The target is prephenate dehydratase from Blastocatellia, possibly a single domain of it.

Target sequence: MIPRVAIQGIKGSYSEEAAAGFFESEFSLVECSDFDSAFSAITSGDADRLVVPVRNQIVGEISIVTQLIRKFGLKKMSEIVLTIDHVLAAAVGMEFANVRYVSSHVEALRQCSDFFSQFPQIAQITGKDTASCMRAAVRSRRDGRAAIGSRRAAEIYGAEVLCENISNAKENHTTFHLLSSNTN

Starting nanobody (the binder), numbered sequentially along the chain: QVQLVESGGGLVQAGGSLRLSCAASGFTVSSYMMWWYRQAPGKEREWVAAISSSTGRTWYADSVKGRFTISRDNAKNTVYLQMNSLKPEDTAVYYCNVFAFSSSGRGGPYWGQGTQVTVSA

Backbone model:
């Protein structure tokens, strides 16, 4: 049957991108609001696999995740390393000159801070996560709103990429683990 | 190392045209969004035009839309600003700009030295 894969995040997140990298065939996404919920999904049998980030080149070990892996005794099946490449994107037809607001997760905004220092007229707005901010920017039509997220999120939500290569550092890698319960 | 060198500025009468060039080295112009800015005496530097890295789509400030055209020649690694129907208020130092990764992988803004454009009445 189609494997049910839990993540912390939604479609278009880097976690969803990592999940897509593990599976050649179709999988069903179980979107969880936090890590506790994502681990509960696999331990309760609501999901067959769990994909989580375990370390990031800039942030280091994601200790809440590694602690939860040990707590529930989850089995590592595989790992993938994603390059975290942020783009600025907006609804199709949005002009760069008209961008007045950029939204994303606080960490994504921080990782692009040097780029946006050139554009003090663009207000930075912290949102829940990169994917939801991307979706919201597309739905706002062309009222001066853009978002920072992955190119994959821009593709999924039908955004136009306005600018790429906007991060403070070229190298930003996150290691994701594919996990199962011990019962397979 | 990332470098930008502007050229093509000069003195021109109102209604005239100039073409500015920005020769880039240390990066590929098609891989990054490129901007032209200008700064008139006693004023803050202002954005003029931009060209997208991936699509080649262009954007312009309202004050120059319809008169200026940004373009690039990937073979020459050069960005251009064609300025037509010039007005005295276009008088400024014009700067080419990119946000690009250095060889060490640090992202940062790079500016050329600027080229003076003077439009006489």
């Amino acid at each position: 049957m189609i494997p049910r894969v839990a993540i912390q995040g939604i479609k278009g997140s880097y976690s969803e991108e990592a999940a897509a990298g593990f599976f050649e065939s179709e999988f069903s996404l179980v979107e969880c609001s936090d890590f506790d919920s994502a681990f509960s999904a696999i331990t309760s049998g609501d999901a067959d696999r769990l994909v989580v980030p375990v370390r990031n080149q800039i942030v280091g070990e994601i200790s809440i995740v590694t602690q939860l892996i040990r707590k529930f005794g989850l089995k590592k099946m595989s790992e993938i390393v994603l390059t975290i490449d942020h783009v600025l994107a907006a609804a199709v037809g949005m002009e760069f000159a008209n961008v007045r607001y950029v939204s994303s997760h606080v960490e994504a905004l921080r990782q692009c801070s040097d780029f946006f220092s050139q554009f003090p007229q663009i207000a930075q707005i912290t949102g829940k996560d990169t994917a939801s901010c991307m979706r919201a920017a597309v739905r706002s039509r062309r009222d001066g709103r853009a978002a920072i997220g992955s190119r994959r999120a821009a593709e999924i939500y039908g955004a136009e990429v306005l600018c790429e290569n906007i991060s403070n550092a070229k190298e930003n890698h996150t290691t994701f683990h594919l996990l199962s319960s011990n019962t397979n | 190392q990332v470098q930008l060198v502007e050229s093509g500025g000069g003195l021109v009468q109102a209604g005239g045209s100039l073409r500015l060039s920005c020769a880039a080295s240390g990066f590929t112009v098609s891989s990054y969004m490129m901007w032209w800015y200008r700064q008139a005496p006693g004023k803050e530097r202002e954005w003029v035009a931009a060209i997208s890295s991936s699509t080649g789509r262009t954007w312009y400030a309202d004050s120059v839309k319809g008169r200026f055209t940004i373009s690039r020649d990937n073979a020459k690694n050069t960005v251009y600003l064609q300025m037509n129907s010039l007005k005295p208020e276009d008088t400024a130092v014009y700067y080419c700009n990119v946000f690009a990764f250095s060889s060490s992988g640090r992202g940062g803004p790079y500016w050329g030295q600027g080229t003076q454009v003077t439009v006489s009445a």

All structures and binding effects described here were computed, and none was measured.

The first candidate, G107F in the binder's CDR3, was predicted to bind much more weakly than the starting sequence. Gly107 had made a backbone-to-backbone hydrogen bond with the target's Asn168, and the mutant could not be placed reliably. Glycine allows tight approaches and unusual backbone angles, which a phenylalanine may have ruled out.

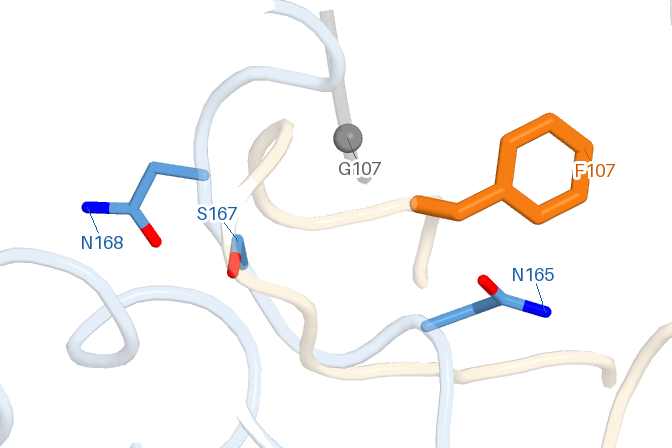
G107F overlaid on the parent's pose, with the old side chain gray, the new one orange and target residues Asn165, Ser167 and Asn168 blue. These views use one predicted model apiece and draw its polar contacts as dashes; a bond that most other predictions lack is treated as absent in the text.

M33W, in CDR1, sharply reduced predicted binding. The flexible Met33 had rested against the target's Phe96 and Cys163. No trustworthy pose emerged with tryptophan, whose rigid rings were perhaps too large for the space.

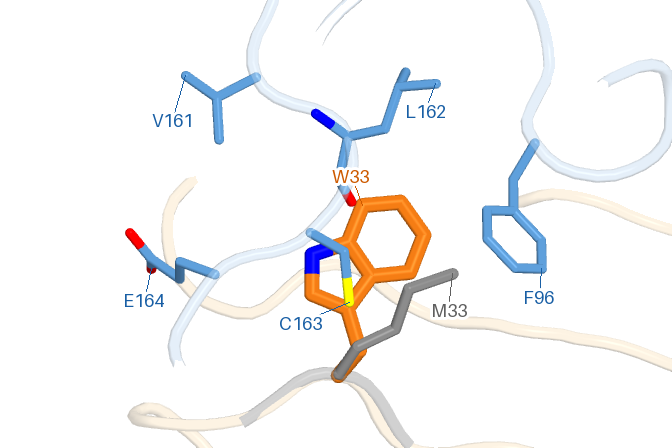
M33W on the parent's pose, near target Phe96, Cys163 and Glu164.

With F99T in CDR3, predicted affinity decreased steeply. Phe99 had lain against the target's Asp114, Phe115, Ile166 and Ser167. The mutant's position was uncertain, but a small, polar threonine would probably leave much of this partly hydrophobic patch uncovered.

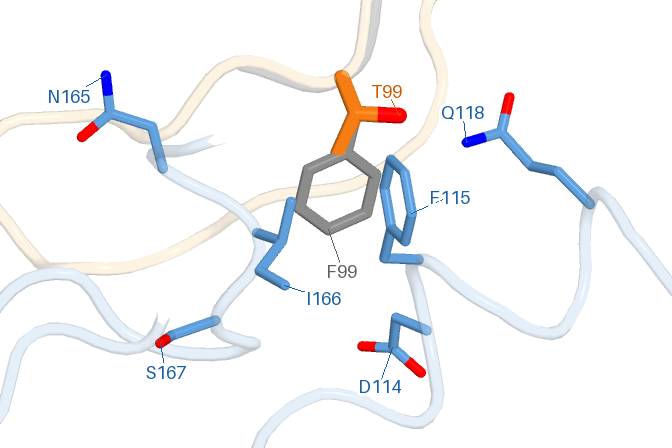
F99T on the parent's pose, beside target Asp114, Phe115, Ile166 and Ser167.

The CDR2 mutation R57Y underperformed badly in silico. Arg57 had formed a salt bridge with the target's Glu160, and the tyrosine variant lacked a dependable pose. A bulky aromatic ring may be a poor neighbor for that acidic side chain.

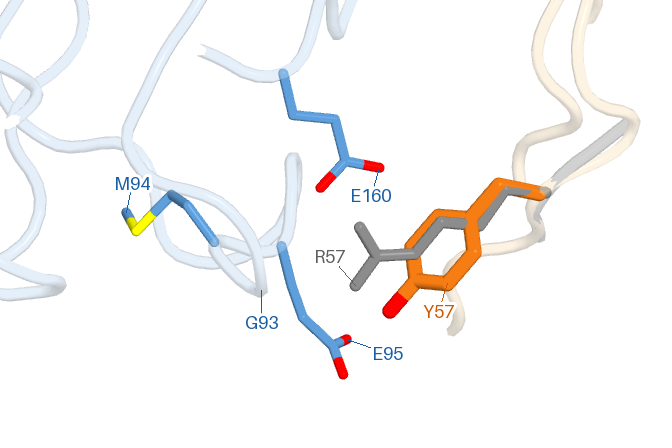
R57Y on the parent's pose, with target Glu95 and Glu160.

Predicted binding was greatly reduced by F101S in CDR3. Phe101 had spread across the target's Asn165, Ala169 and Lys170, showing how a ring can lie against even a fairly polar loop. Serine offers little such surface, a plausible reason why no convincing complex was found.

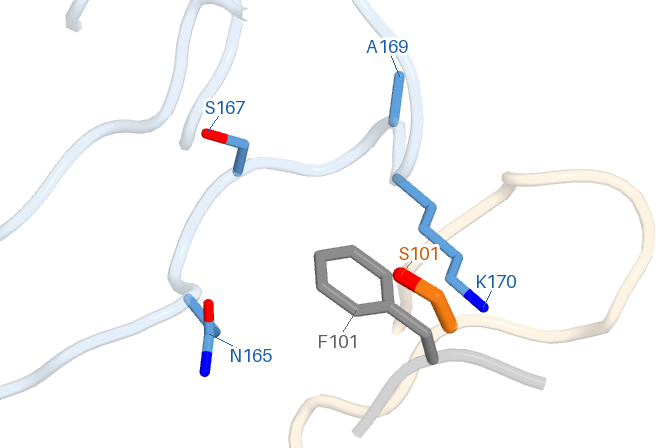
F101S among target Asn165, Ser167, Ala169 and Lys170.

A candidate carrying S31I in CDR1 was predicted to bind far more weakly. Ser31 had made a backbone hydrogen bond to the target's Asn165, and the mutant's placement was unreliable. Isoleucine could in principle keep a backbone bond, so the contacts do not explain the loss.

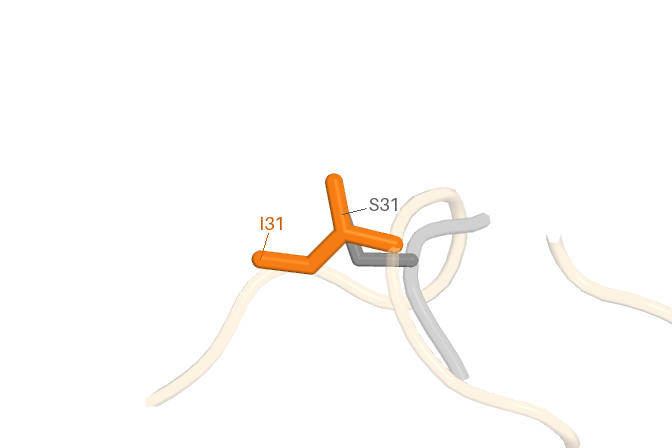
S31I, with no target residue close enough to draw.

F101I caused a large decrease in predicted affinity. Like serine, isoleucine gave no clear pose in place of the ring that had covered the target's Asn165, Ala169 and Lys170. Hydrophobicity alone was apparently insufficient, and the site may need a broad, flat side chain.

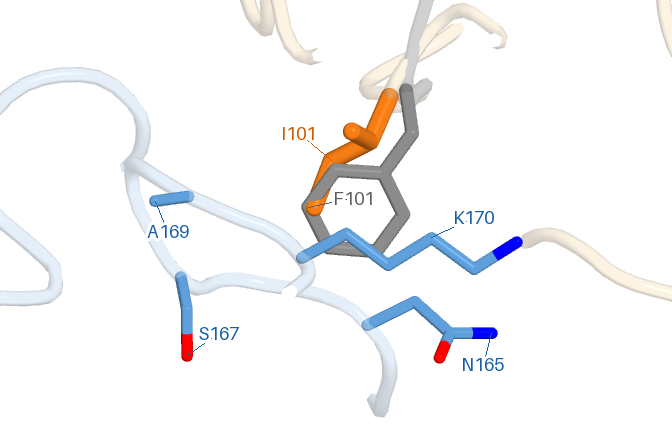
F101I on the parent's pose, near target Asn165, Ala169 and Lys170.

For R106S in CDR3, predicted binding was heavily reduced. Arg106 had only grazed the target's Asp114 and Asn168, yet the serine variant could not be positioned with confidence. Such light contacts hardly account for the result, although losing a positive charge near Asp114 may have contributed.

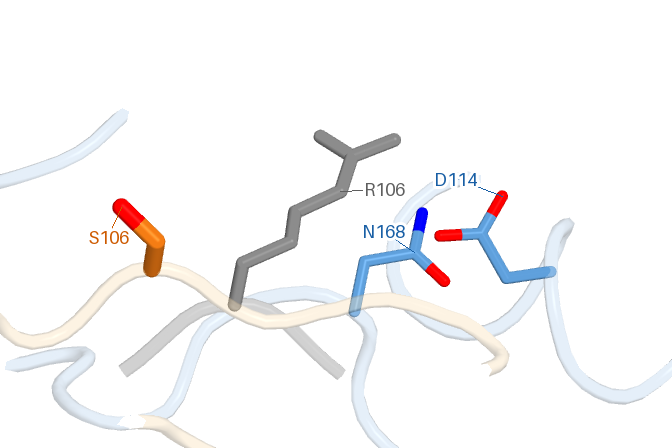
R106S with target Asp114 and Asn168.

R57I fell far short of the parent sequence in silico. It removed the salt bridge to the target's Glu160 and left the binding arrangement uncertain. Together with the tyrosine result, this suggested that bulky, largely hydrophobic residues suit this acidic spot poorly.

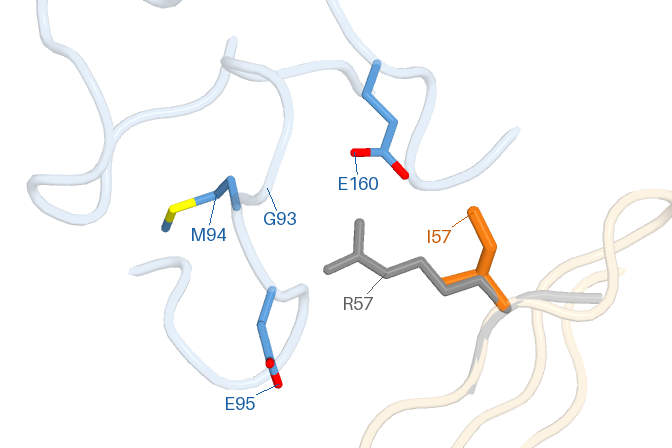
R57I on the parent's pose, beside target Glu95 and Glu160.

The F99Y candidate was predicted to bind much more weakly, although it added only a hydroxyl group. Phenylalanine's fit against the target's Asp114, Phe115, Ile166 and Ser167 gave way to an unresolved pose. The site may be too snug for the extra oxygen or offer it no partner.

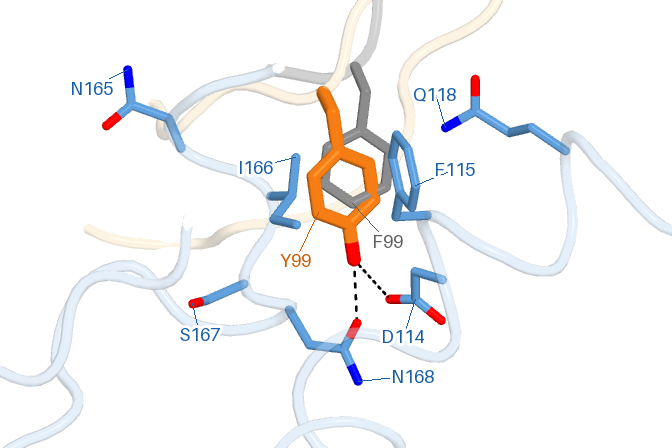
F99Y among target Asp114, Phe115, Ile166 and Ser167.

S52R, in CDR2, greatly improved predicted binding. Ser52 had made no lasting contact, whereas arginine formed a salt bridge with the target's Glu164, lay against Val161 and hydrogen-bonded to its backbone. Reaching these unused partners evidently outweighed any repulsion from the target's nearby Arg151.

The surrounding contacts shifted too. The binder's Ser54 took over from Ser53 in bonding to Glu164, Trp47 replaced Met33 against Phe96, Trp59 gained a hydrogen bond to the Met94 backbone, and Trp35 lost touch with Phe115. This candidate became the parent sequence.

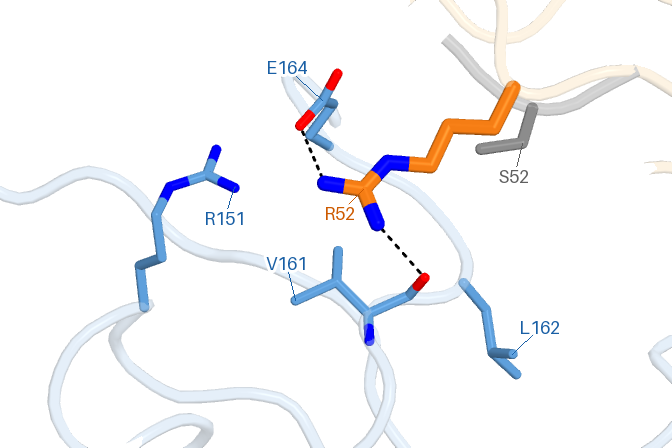
S52R with target Arg151, Val161, Leu162 and Glu164.

On this background, F99L strongly decreased predicted affinity. Phe99 had still been resting on the target's Asp114, Phe115 and Ile166, and leucine yielded no credible pose. With threonine, tyrosine and leucine all disfavored, the site seemed to require phenylalanine's particular size and shape.

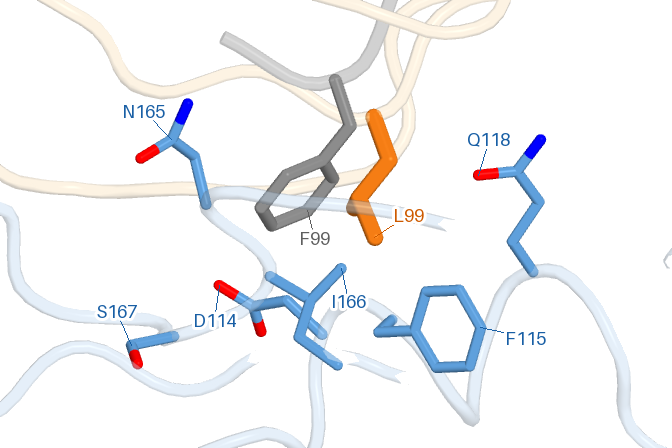
F99L near target Asp114, Phe115 and Ile166.

The CDR1 mutation W35V underperformed by a wide margin in silico. Trp35 had leaned on the target's Phe96 and Phe119 in an aromatic cluster. The mutant's pose was doubtful, but valine is probably too short to span those rings.

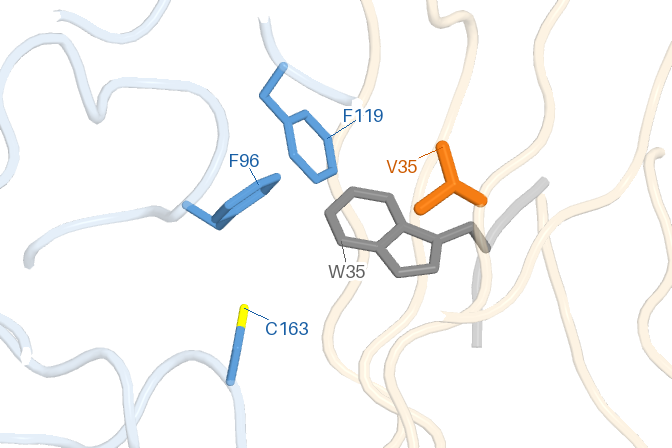
W35V with target Phe96, Phe119 and Cys163.

R106Y led to much weaker predicted binding. In this parent sequence, Arg106 had formed a salt bridge with the target's Asp114, and the tyrosine variant had no reliable placement. Since both a small and a large neutral replacement fared poorly, the positive charge may matter here.

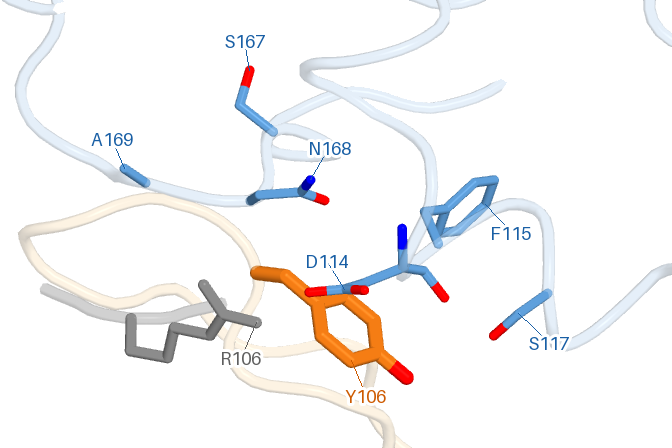
R106Y on the parent's pose, near target Asp114 and Asn168.

With Y32D in CDR1, predicted affinity decreased. Tyr32 had lain against the target's Asn165, while aspartate found no stable partner. The binder also lost hydrogen bonds from Ser31 to Asn165 and Ser54 to Glu164, along with Trp59's contact with Leu162. New bonds from its Tyr37 and Arg52 to the backbones of Gln118 and Leu162, respectively, apparently did not compensate. The ring may have helped hold CDR1 against the target.

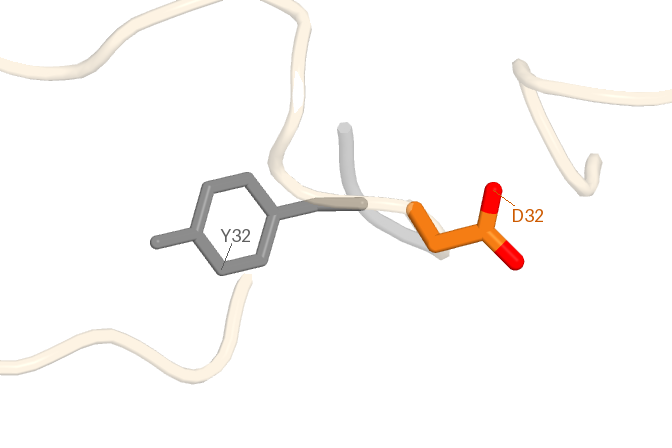
Y32D with the old binder laid onto the new pose and no target residue close enough to draw.

The candidate with W59Q in CDR2 was predicted to bind more tightly. Trp59 had touched the target's Glu95, Phe96 and Leu162 and hydrogen-bonded to the Met94 backbone. Glutamine kept the contact with Glu95, settled against Ala97 and bonded to that residue's backbone.

The binder's Arg52 left Val161, picked up the bond to Met94 and gained a salt bridge with Glu160, so the slimmer, polar glutamine may have helped by making room for it. Met33 returned to Phe96 as Trp47 left it, and Arg106 lost its salt bridge with Asp114. W59Q joined S52R in the parent sequence.

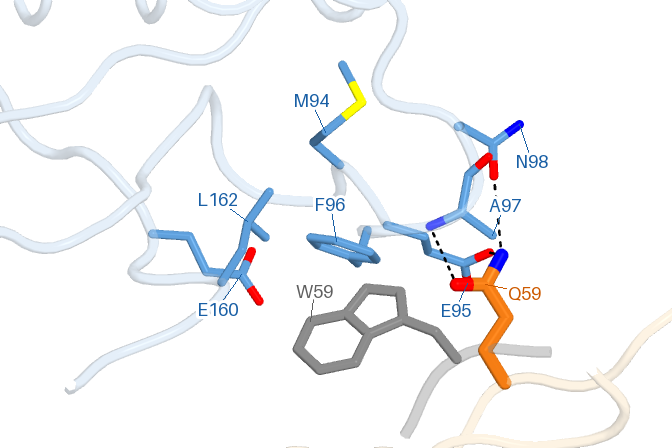
W59Q beside target Met94, Glu95, Phe96, Ala97 and Leu162.

N97F, in CDR3, increased predicted affinity. Asn97 had hydrogen-bonded to the target's Gln118 in the starting design but by now only brushed it. Phenylalanine packed against Gln118, probably gaining more from covering that side chain than asparagine had from a marginal polar contact. This mutation was also carried forward.

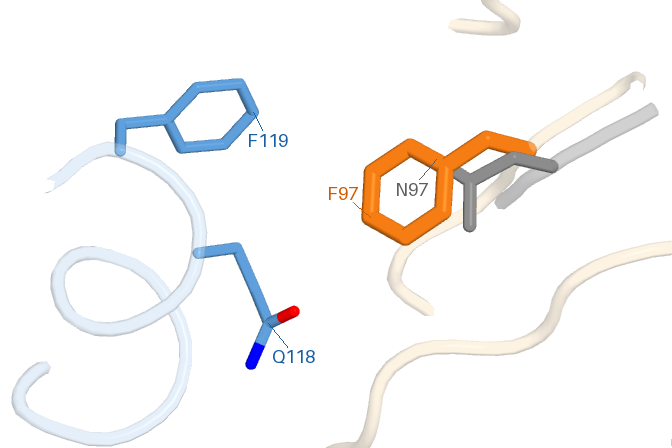
N97F with target Gln118 and Phe119.

R57N left predicted binding essentially unchanged. The salt bridge to the target's Glu160 dwindled to a faint contact, and the binder's Gln59 lost a hydrogen bond to the target's Asn98. The charge at position 57 thus seemed dispensable here, perhaps because Arg52 had also come to engage Glu160. Asparagine's polarity could also explain why it fared better than tyrosine and isoleucine, but those were tried before Arg52 was present. The parent sequence kept Arg57.

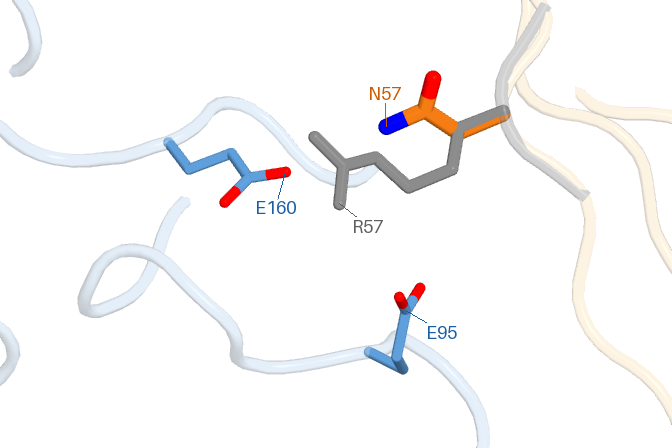
R57N near target Glu95 and Glu160.

The best design overall combined S52R, W59Q and N97F. It had a confidently modelled interface and was predicted to bind much more tightly than the starting nanobody.

Final sequence: QVQLVESGGGLVQAGGSLRLSCAASGFTVSSYMMWWYRQAPGKEREWVAAIRSSTGRTQYADSVKGRFTISRDNAKNTVYLQMNSLKPEDTAVYYCFVFAFSSSGRGGPYWGQGTQVTVSA

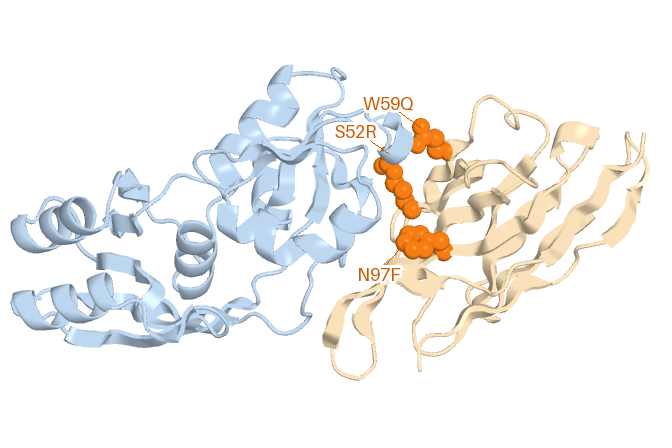
The final complex, with the target pale blue, the binder pale orange and the mutated side chains as orange spheres.

Against this target, the predictions favor a binder with large nonpolar side chains over the hydrophobic patch: Met33 on the target's Phe96 and Cys163, Trp35 on Phe96, Phe115 and Phe119, and Phe99 on Asp114, Phe115 and Ile166. They also favor rings on the polar surface alongside, with the binder's Phe97 on Gln118, Tyr32 on Asn165, and Phe101 along the loop from Asn165 to Lys170. The backbones of the binder's Gly105 and Gly107 bond to that same loop.

Near the target's acidic residues, the predictions favor charged or polar partners. Arginine at binder position 52 gave the largest predicted gain and finally bridged to Glu95 and Glu160. Glutamine suited position 59, position 57 accepted arginine or asparagine in the final background, and Arg106 appeared worth keeping near Asp114.

The modelled results argue against added bulk at binder positions 31, 33 and 107, smaller side chains at 32, 35, 99 and 101, and tyrosine or isoleucine at 57. Shape appeared to matter as much as chemistry, since even one added hydroxyl on Phe99 was strongly disfavored.